Designing a minibinder against a YqgE/AlgH family protein

The target is a YqgE/AlgH family protein from Spirabiliibacterium.

Target sequence: MGQLHHHLLIATPAMDDPFFQRSVIYLCEHNDDGAMGLMLNRMTDTSIAELVSKINFMMADNRRVDSDAVVLLGGPVNLDKGFVLHSKCIPPFERSEAISSDIWLTSSLDVLETLGKPNAPEHYLVTIGCCSWSAGQLEAEIRQNMWLVAPCDARILFDTPYSQRWQSAVALLGISASDLSMEGGRA

Starting binder sequence: MDKTSKRIYKRFLEKAKEGTLTKEELKFLPILLFSDDIEEVLKEIKKNVGNNKELAEIIEEKLKKFR

Co-folded model of the target and the binder:
């Protein structure tokens, strides 16, 4: 099984954990030591506009972001940490890592300070928490049919409504959500 | 800690020392989500809220993760 960073994990019906059922996860890292990813379709009650407002208030800045976007719940671990997936910016942010040529992961606050300014990433999403797999765990879960794997489509990350992300990701594989339910439930 | 987080931390500490830090500000502190030094930051803010028991309790709740 090759490296799966910059891919989507799509929960099948075999994934019966209530936290992960019908989830879509973007894999940020996958190597011999494990994997890390961000769930894309579970919302918090915190808006990005509210988060930016608090940063700007502390910085004596009245700038506002005109967006209905919310902070996502990226997973059940590291719930005290924020993560930003975003399009490429030059120069890169302080604690920032390229996952692909066009997708970066930033864990420093400087990215949020740019929102509403010309130097902001063109596309972004913000999570708290993440998903983590220990060595061999993700591979075992895939062998157990808990996840389908699809190449990342940036539209799912940045343009697809949260409630539609699971079915849109399934569609990347050329199958319908109803067909997946039949396939995943009948092994 | 990144440069932006350091500036916000300084501002929080100033407000704690001046007695102007509010619980709403403390509850949604963005630095806590993007700082590797969260425990140290929380401890230092706690030292500076004086006898404000409400703020101290909020900080202690957040510190529980490190025990």

Nothing here is measured in the laboratory; all structures and effects on binding are a model's predictions.

Trial 1 makes p.Pro30Ala in helix 2 of the starting binder, where the proline rests against target Leu51, Lys54 and Ile55. The mutation is predicted to diminish binding. The variant cannot be placed reliably on the target, so its contacts are unknown, but the proline ring may supply shape or rigidity that alanine lacks. The starting design remains the parent, the best design so far and the basis for the next trial.

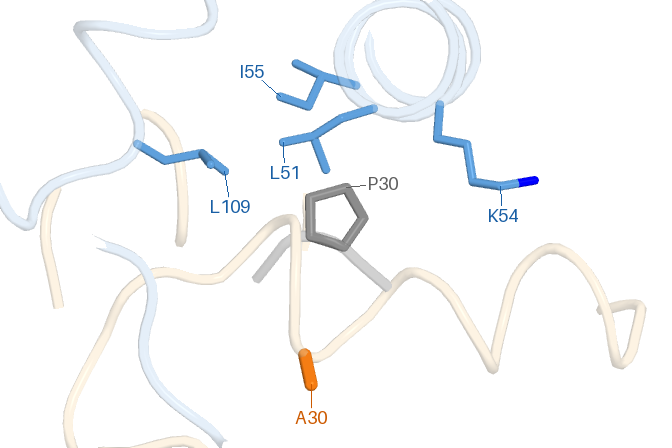
The p.Pro30Ala variant is laid onto the parent's pose, with the old side chain gray, the new one orange, and target Leu51, Lys54, Ile55 and Leu109 blue. The close-ups each come from a single predicted structure, whose polar contacts are dashed; the description keeps to bonds found in a majority of the models.

Trial 2 combines p.Lys15Met, p.Lys27Asp and p.Phe34Trp. Binder Lys15 touches target Met58, Lys27 has no lasting partner, and the loop residue Phe34 lies against target Gly82, Val84, Ser107, Ser108, Leu109 and Leu112. Predicted affinity increases, and this variant becomes the parent. Trp34 keeps those neighbors and adds target Lys81, Met15 reaches target Phe57 as well as Met58, and Asp27 stays unengaged. A larger ring and an uncharged side chain plausibly cover more nonpolar surface, though their contributions cannot be separated.

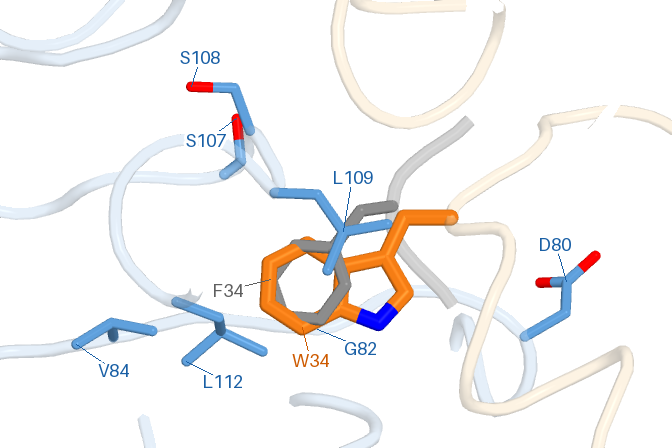
Binder p.Phe34Trp is shown among target Gly82, Val84, Ser107, Ser108, Leu109 and Leu112.

Trial 3 introduces p.Arg7Lys, p.Leu32Val and p.Trp34Met. Binder Arg7 touches target Met59 and forms a salt bridge with Glu113, Leu32 meets target Lys54 and Ile55, and Trp34 occupies the patch around target Gly82 and Leu109. The combination is predicted to be severely damaging. No dependable bound arrangement emerges. All three side chains shrink, which may leave the interface underfilled.

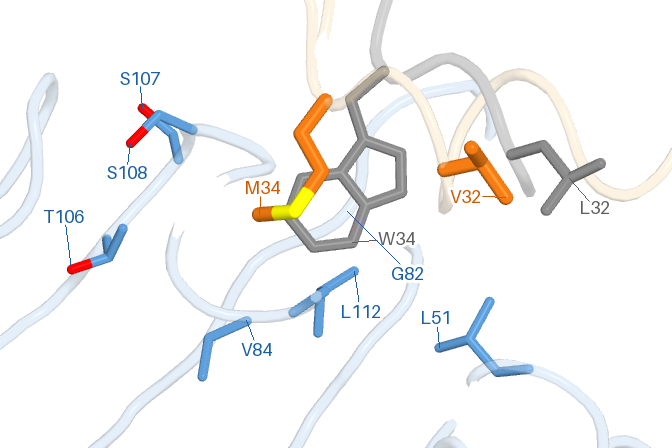
Binder p.Trp34Met and p.Leu32Val appear with target Leu51, Gly82, Val84 and Leu112.

Trial 4 tests p.Thr4Ile, p.Arg7Tyr and p.Ile31Pro. In binder helix 1, Thr4 and Arg7 make polar contacts with target Glu113 and touch Leu109 and Met59, respectively; binder Ile31 leans on target Thr46 and Leu51. Predicted affinity decreases sharply, and the binder's placement becomes uncertain. Losing the hydroxyl and positive charge that suit Glu113 could be responsible, as could a second consecutive proline distorting helix 2.

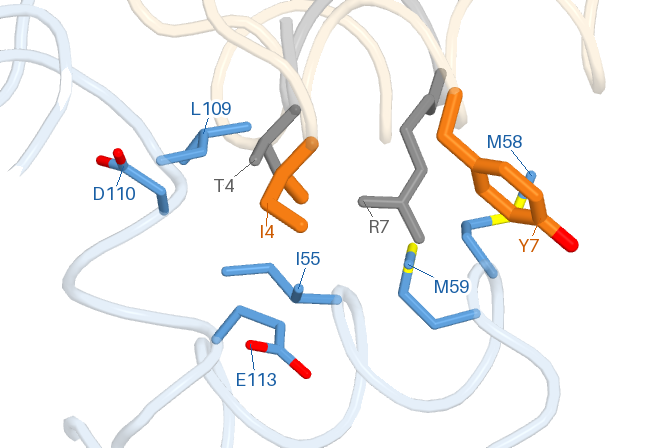
Binder p.Thr4Ile and p.Arg7Tyr are drawn with target Met59, Leu109, Asp110 and Glu113.

Trial 5 makes p.Ile31Leu alone, at the helix 2 position facing target Thr46 and Leu51. This is predicted to boost binding, and the mutation is carried forward. Leu31 keeps target Thr46 and exchanges Leu51 for Ile128, while binder Asp36 gains a salt bridge to target Arg95. Leucine matches isoleucine in size but branches farther from the backbone, which probably helps it reach the target strand bearing Ile128.

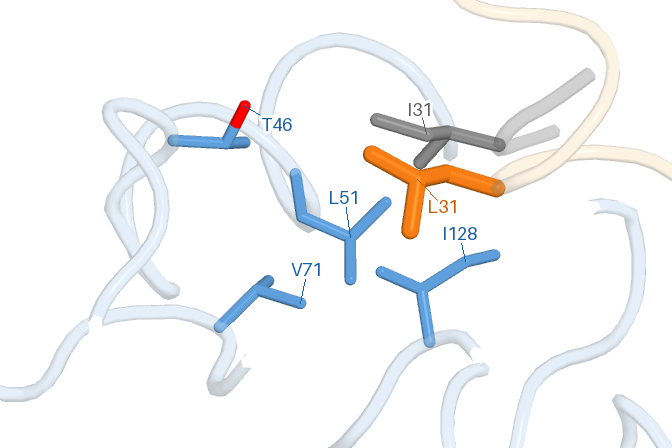
Binder p.Ile31Leu is shown with target Thr46, Leu51, Val71 and Ile128.

Trial 6 brings together p.Thr4Val, p.Met15Tyr and p.Leu32Ile. In the parent, Thr4 hydrogen-bonds to target Glu113, Met15 covers target Phe57 and Met58, and Leu32 contacts target Lys54 and Ile55. The set is predicted to diminish binding. Ile32 keeps its partners, but Tyr15 loses Phe57, and Val4 sits by target Leu109 and Asp110 without the hydrogen bond. Valine resembles threonine with a methyl in place of the hydroxyl, so that missing bond may contribute.

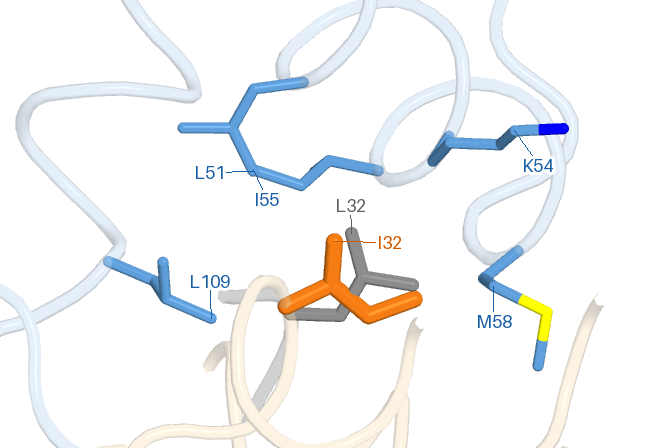
Binder p.Leu32Ile appears with target Leu51, Lys54, Ile55 and Met58.

Trial 7 alters helix 2 with p.Glu25Ile, p.Phe28Tyr and p.Leu32Tyr. Binder Glu25 grazes target Phe57 and Met58, Phe28 spans target Thr46, Glu50 and Lys54, and Leu32 adjoins target Lys54 and Ile55. A large decrease in predicted affinity follows. Tyr32 adds target Met58, but Tyr28 retains only Lys54, and binder Glu24 loses its salt bridge to that lysine. The bulkier tyrosines may disturb how the two proteins' helices fit together.

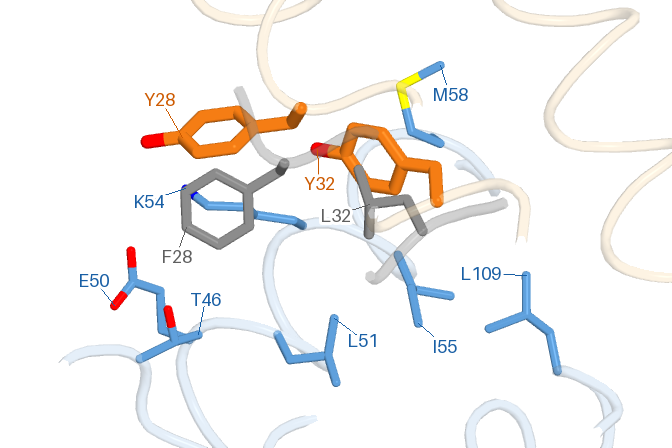
Binder p.Leu32Tyr and p.Phe28Tyr are drawn with target Thr46, Glu50, Lys54, Ile55 and Met58.

Trial 8 shortens the acidic side chain near target Phe57 and Met58 through p.Glu25Asp. The mutation is predicted to be tolerated, with binding about the same, and the parent is retained. Asp25 forms a salt bridge with target Lys54 and touches Met58. These new contacts bring no evident benefit, perhaps because pairing charges also costs them favorable interactions with water.

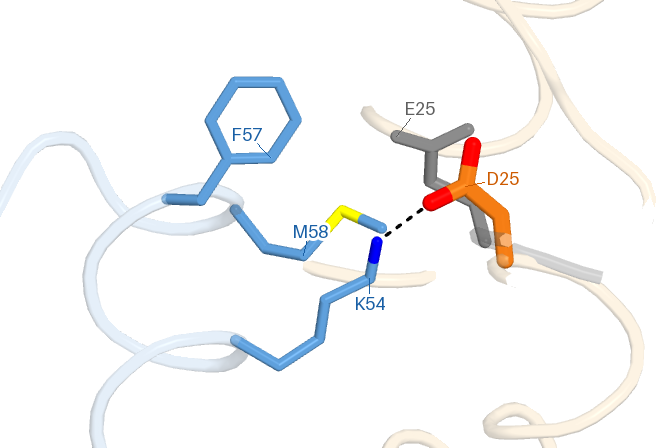
Binder p.Glu25Asp is shown beside target Lys54, Phe57 and Met58.

Trial 9 places p.Ile8Leu in helix 1, where the isoleucine lies on target Met58 and Met59. Predicted affinity decreases. Leu8 keeps both methionines and adds target Leu109, while elsewhere binder Arg11 gains a hydrogen bond and Asp36 loses its salt bridge. The contacts offer no clear explanation.

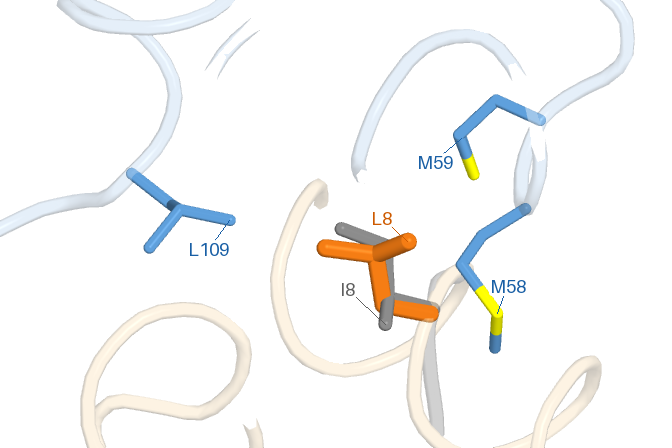
Binder p.Ile8Leu appears with target Met58, Met59 and Leu109.

Trial 10 combines p.Asp2Arg, p.Thr4Ile and p.Arg11Phe. Binder Asp2 hydrogen-bonds to the backbone of target Leu109 and lies near the like-charged Glu94; Thr4 bonds to target Glu113, and Arg11 rests on target Met58. Together they are predicted to diminish binding greatly. The model finds no convincing way to seat the variant. Any relief of charge repulsion may be outweighed by removing the hydrogen-bonding groups of Asp2 and Thr4.

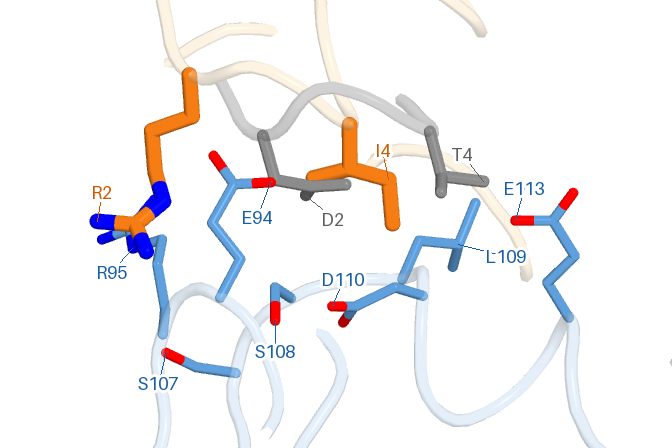
Binder p.Asp2Arg and p.Thr4Ile are overlaid on the parent's pose, with target Glu94, Ser108, Leu109 and Glu113.

Trial 11 makes p.Leu31His, replacing the leucine against target Thr46 and Ile128. The change is predicted to be damaging. His31 holds Ile128 but loses Thr46, and binder Met15 slips off target Phe57. A flat, polar ring probably suits this largely nonpolar spot less well than leucine does.

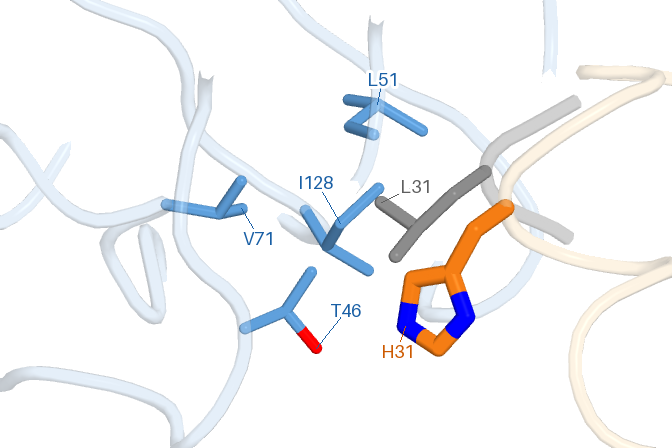
Binder p.Leu31His is drawn with target Thr46, Leu51, Val71 and Ile128.

Trial 12 tests p.Pro30Ile, p.Leu32Phe and p.Trp34His. Binder Pro30 now touches target Asp80, Leu32 meets target Lys54 and Ile55, and Trp34 nestles by target Gly82, Ser107 to Leu109, and Leu112. Predicted affinity decreases steeply. The modelled complex is too uncertain to read contacts from, but losing the proline, crowding position 32 and shrinking the ring at 34 could each matter.

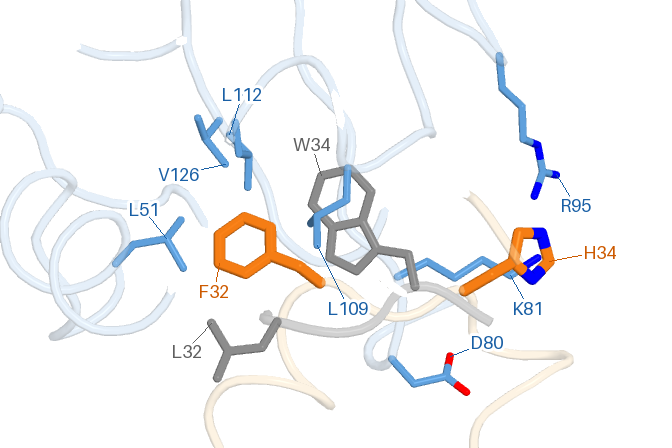
Binder p.Leu32Phe and p.Trp34His are superimposed on the parent's pose, with target Leu51, Asp80, Lys81, Leu109 and Leu112.

Trial 13 introduces p.Ile8Phe, p.Glu25Met and p.Leu32Tyr. Binder Ile8 contacts target Met58 and Met59, Glu25 skims target Phe57 and Met58, and Leu32 sits on target Lys54 and Ile55. The trio is predicted to be highly damaging, and no trustworthy binding geometry results. The added aromatic rings may be too bulky to lie against this target helix.

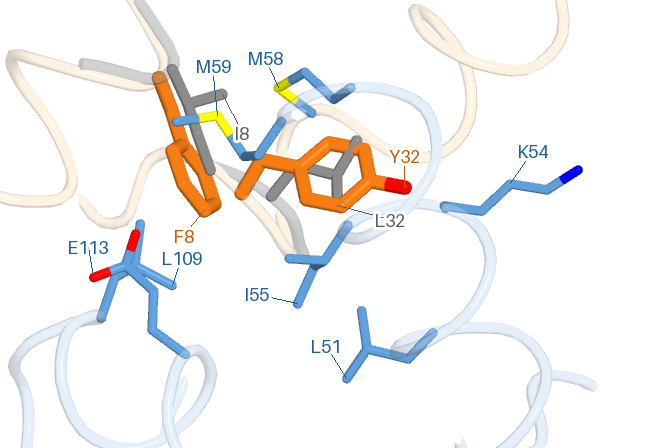
Binder p.Leu32Tyr and p.Ile8Phe are shown with target Lys54, Ile55, Met58 and Met59.

Trial 14 applies p.Leu31Gln at the contact with target Thr46 and Ile128. It is predicted to diminish binding. Like histidine, Gln31 keeps only Ile128. Since a flexible amide fares much as a polar ring does, polarity is a likely shared drawback, while the earlier isoleucine comparison suggests that shape matters too.

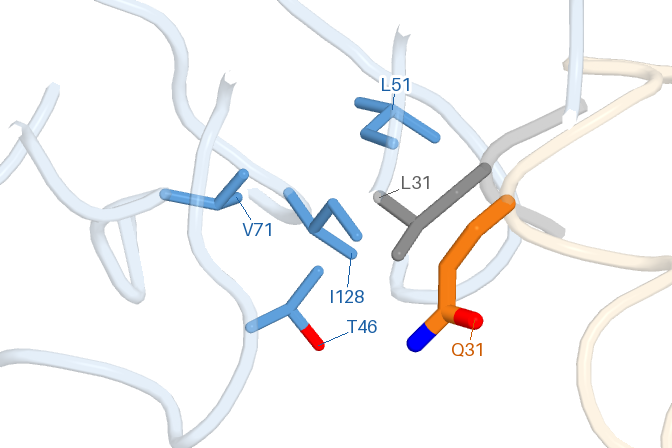
Binder p.Leu31Gln appears among target Thr46, Leu51, Val71 and Ile128.

Trial 15 joins p.Arg11Trp, p.Phe28Met and p.Phe66Lys. Binder Arg11 touches target Met58, Phe28 covers target Thr46, Glu50 and Lys54, and Phe66 in helix 4 brushes target Asp80. Here predicted affinity decreases. Trp11 stays on Met58 and Lys66 forms a salt bridge with Asp80, but Met28 reaches only Lys54. The new charge pair may not repay the loss of phenylalanine's broad face.

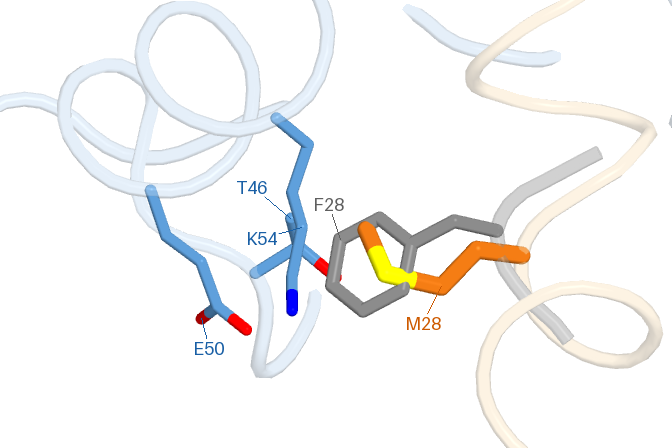
Binder p.Phe28Met is drawn with target Thr46, Glu50 and Lys54.

Trial 16 combines p.Leu33Val, p.Ile38Gln and p.Lys65Arg. The binder's loop residue Leu33 lightly contacts target Asp80 and Leu109, Ile38 in helix 3 lies against Asp80, and Lys65 in helix 4 has no consistent partner. The set is predicted to be strongly advantageous and gives the new parent. Arg65 forms a salt bridge with Asp80, Gln38 stays against it, and Val33 only grazes it. Binder Ser35 also gains a backbone-to-backbone hydrogen bond with Asp80, although Asp36 loses target Arg95. More polar surroundings probably suit the acidic Asp80, but no single mutation can take the credit.

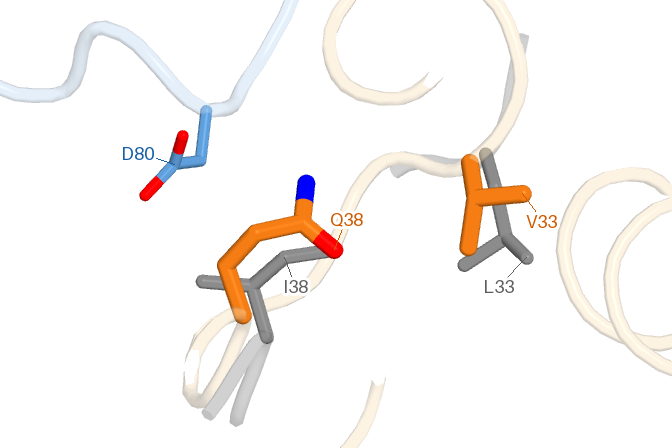
Binder p.Ile38Gln and p.Leu33Val are shown with target Asp80.

Trial 17 tests p.Thr4Phe, p.Ile8Met and p.Leu32Trp. Binder Thr4 hydrogen-bonds to target Glu113, Ile8 meets target Met58 and Met59, and Leu32 touches target Lys54 and Ile55. These mutations are predicted to diminish binding substantially. Met8 keeps its neighbors, Trp32 adds target Leu51, and Phe4 reaches Ile55 but gives up the hydrogen bond. The bond from binder Lys3 to target Glu94 also disappears, as does a salt bridge from binder Asp36 to target Lys81. The large rings may gain packing at the expense of well-aligned polar contacts.

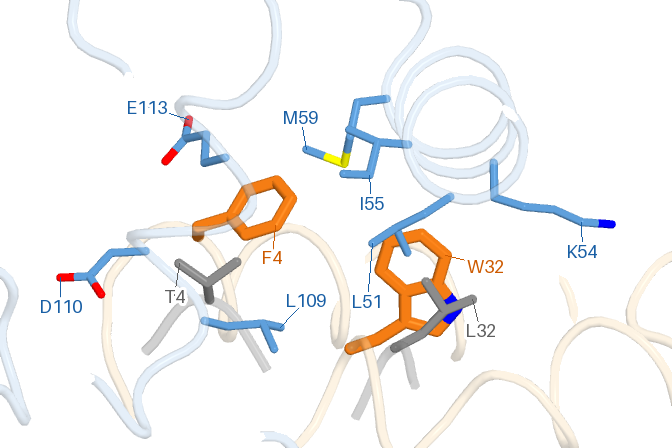
Binder p.Thr4Phe and p.Leu32Trp appear with target Leu51, Lys54, Ile55, Leu109 and Glu113.

Trial 18 makes p.Arg11Ser, p.Leu31Tyr and p.Phe66Val. Binder Arg11 leans on target Met58, Leu31 contacts target Thr46 and Ile128, and Phe66 just reaches target Asp80. The combination is predicted to be damaging. Ser11 hydrogen-bonds to the Met58 backbone and Tyr31 adds target Val71, while Val66 makes no stable contact. Binder Ser35 and Arg65 both lose their bonds to Asp80, which may outweigh the gains.

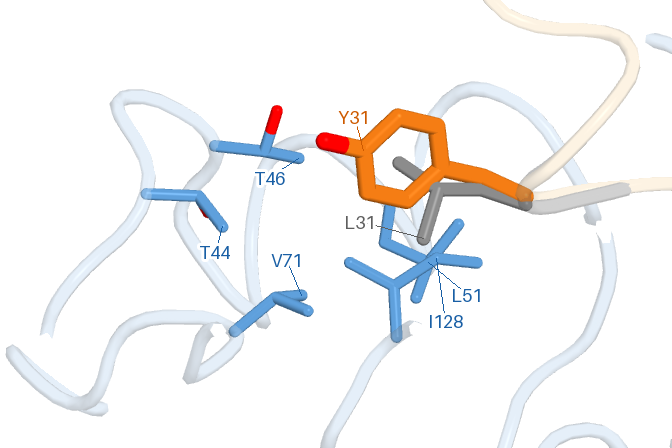
Binder p.Leu31Tyr is drawn with target Thr44, Thr46, Leu51, Val71 and Ile128.

The best design overall comes from trial 16 and carries p.Lys15Met, p.Lys27Asp, p.Ile31Leu, p.Leu33Val, p.Phe34Trp, p.Ile38Gln and p.Lys65Arg. Its interface is modelled with confidence, and it is predicted to bind far better than the starting design.

Final binder sequence: MDKTSKRIYKRFLEMAKEGTLTKEELDFLPLLVWSDDQEEVLKEIKKNVGNNKELAEIIEEKLKRFR

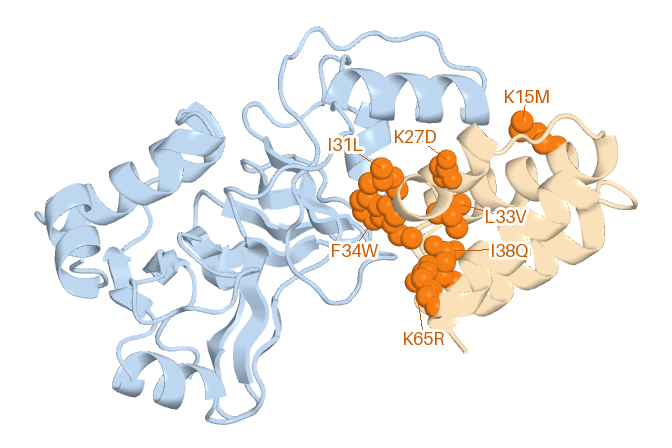
The whole final complex shows the target in pale blue and the binder in pale orange, with side chains that differ from the start as orange spheres.

For this target, the predictions favor closely fitted nonpolar side chains bordered by polar partners. On the binder, that means tryptophan at 34 against target Gly82, Leu109 and Leu112, and leucine at 31 against target Thr46 and Ile128. Binder Ile8, Phe12, Met15, Phe28 and Leu32 cover the target's helical surface from Glu50 to Met59, with proline retained at 30. Around these, the favored design pairs binder Asp2 with the target Leu109 backbone, Thr4 and Arg7 with target Glu113, Glu24 with target Lys54, and Ser35, Gln38 and Arg65 with target Asp80.

Single mutations give the clearest guidance on what to avoid: the predictions disfavor histidine or glutamine at binder position 31, alanine at 30 and leucine at 8. Combined mutations suggest, less directly, that it is best not to remove the Thr4 hydroxyl, shrink Trp34, or replace Phe28 or Leu32, since extra bulk and extra contacts do not by themselves raise predicted affinity.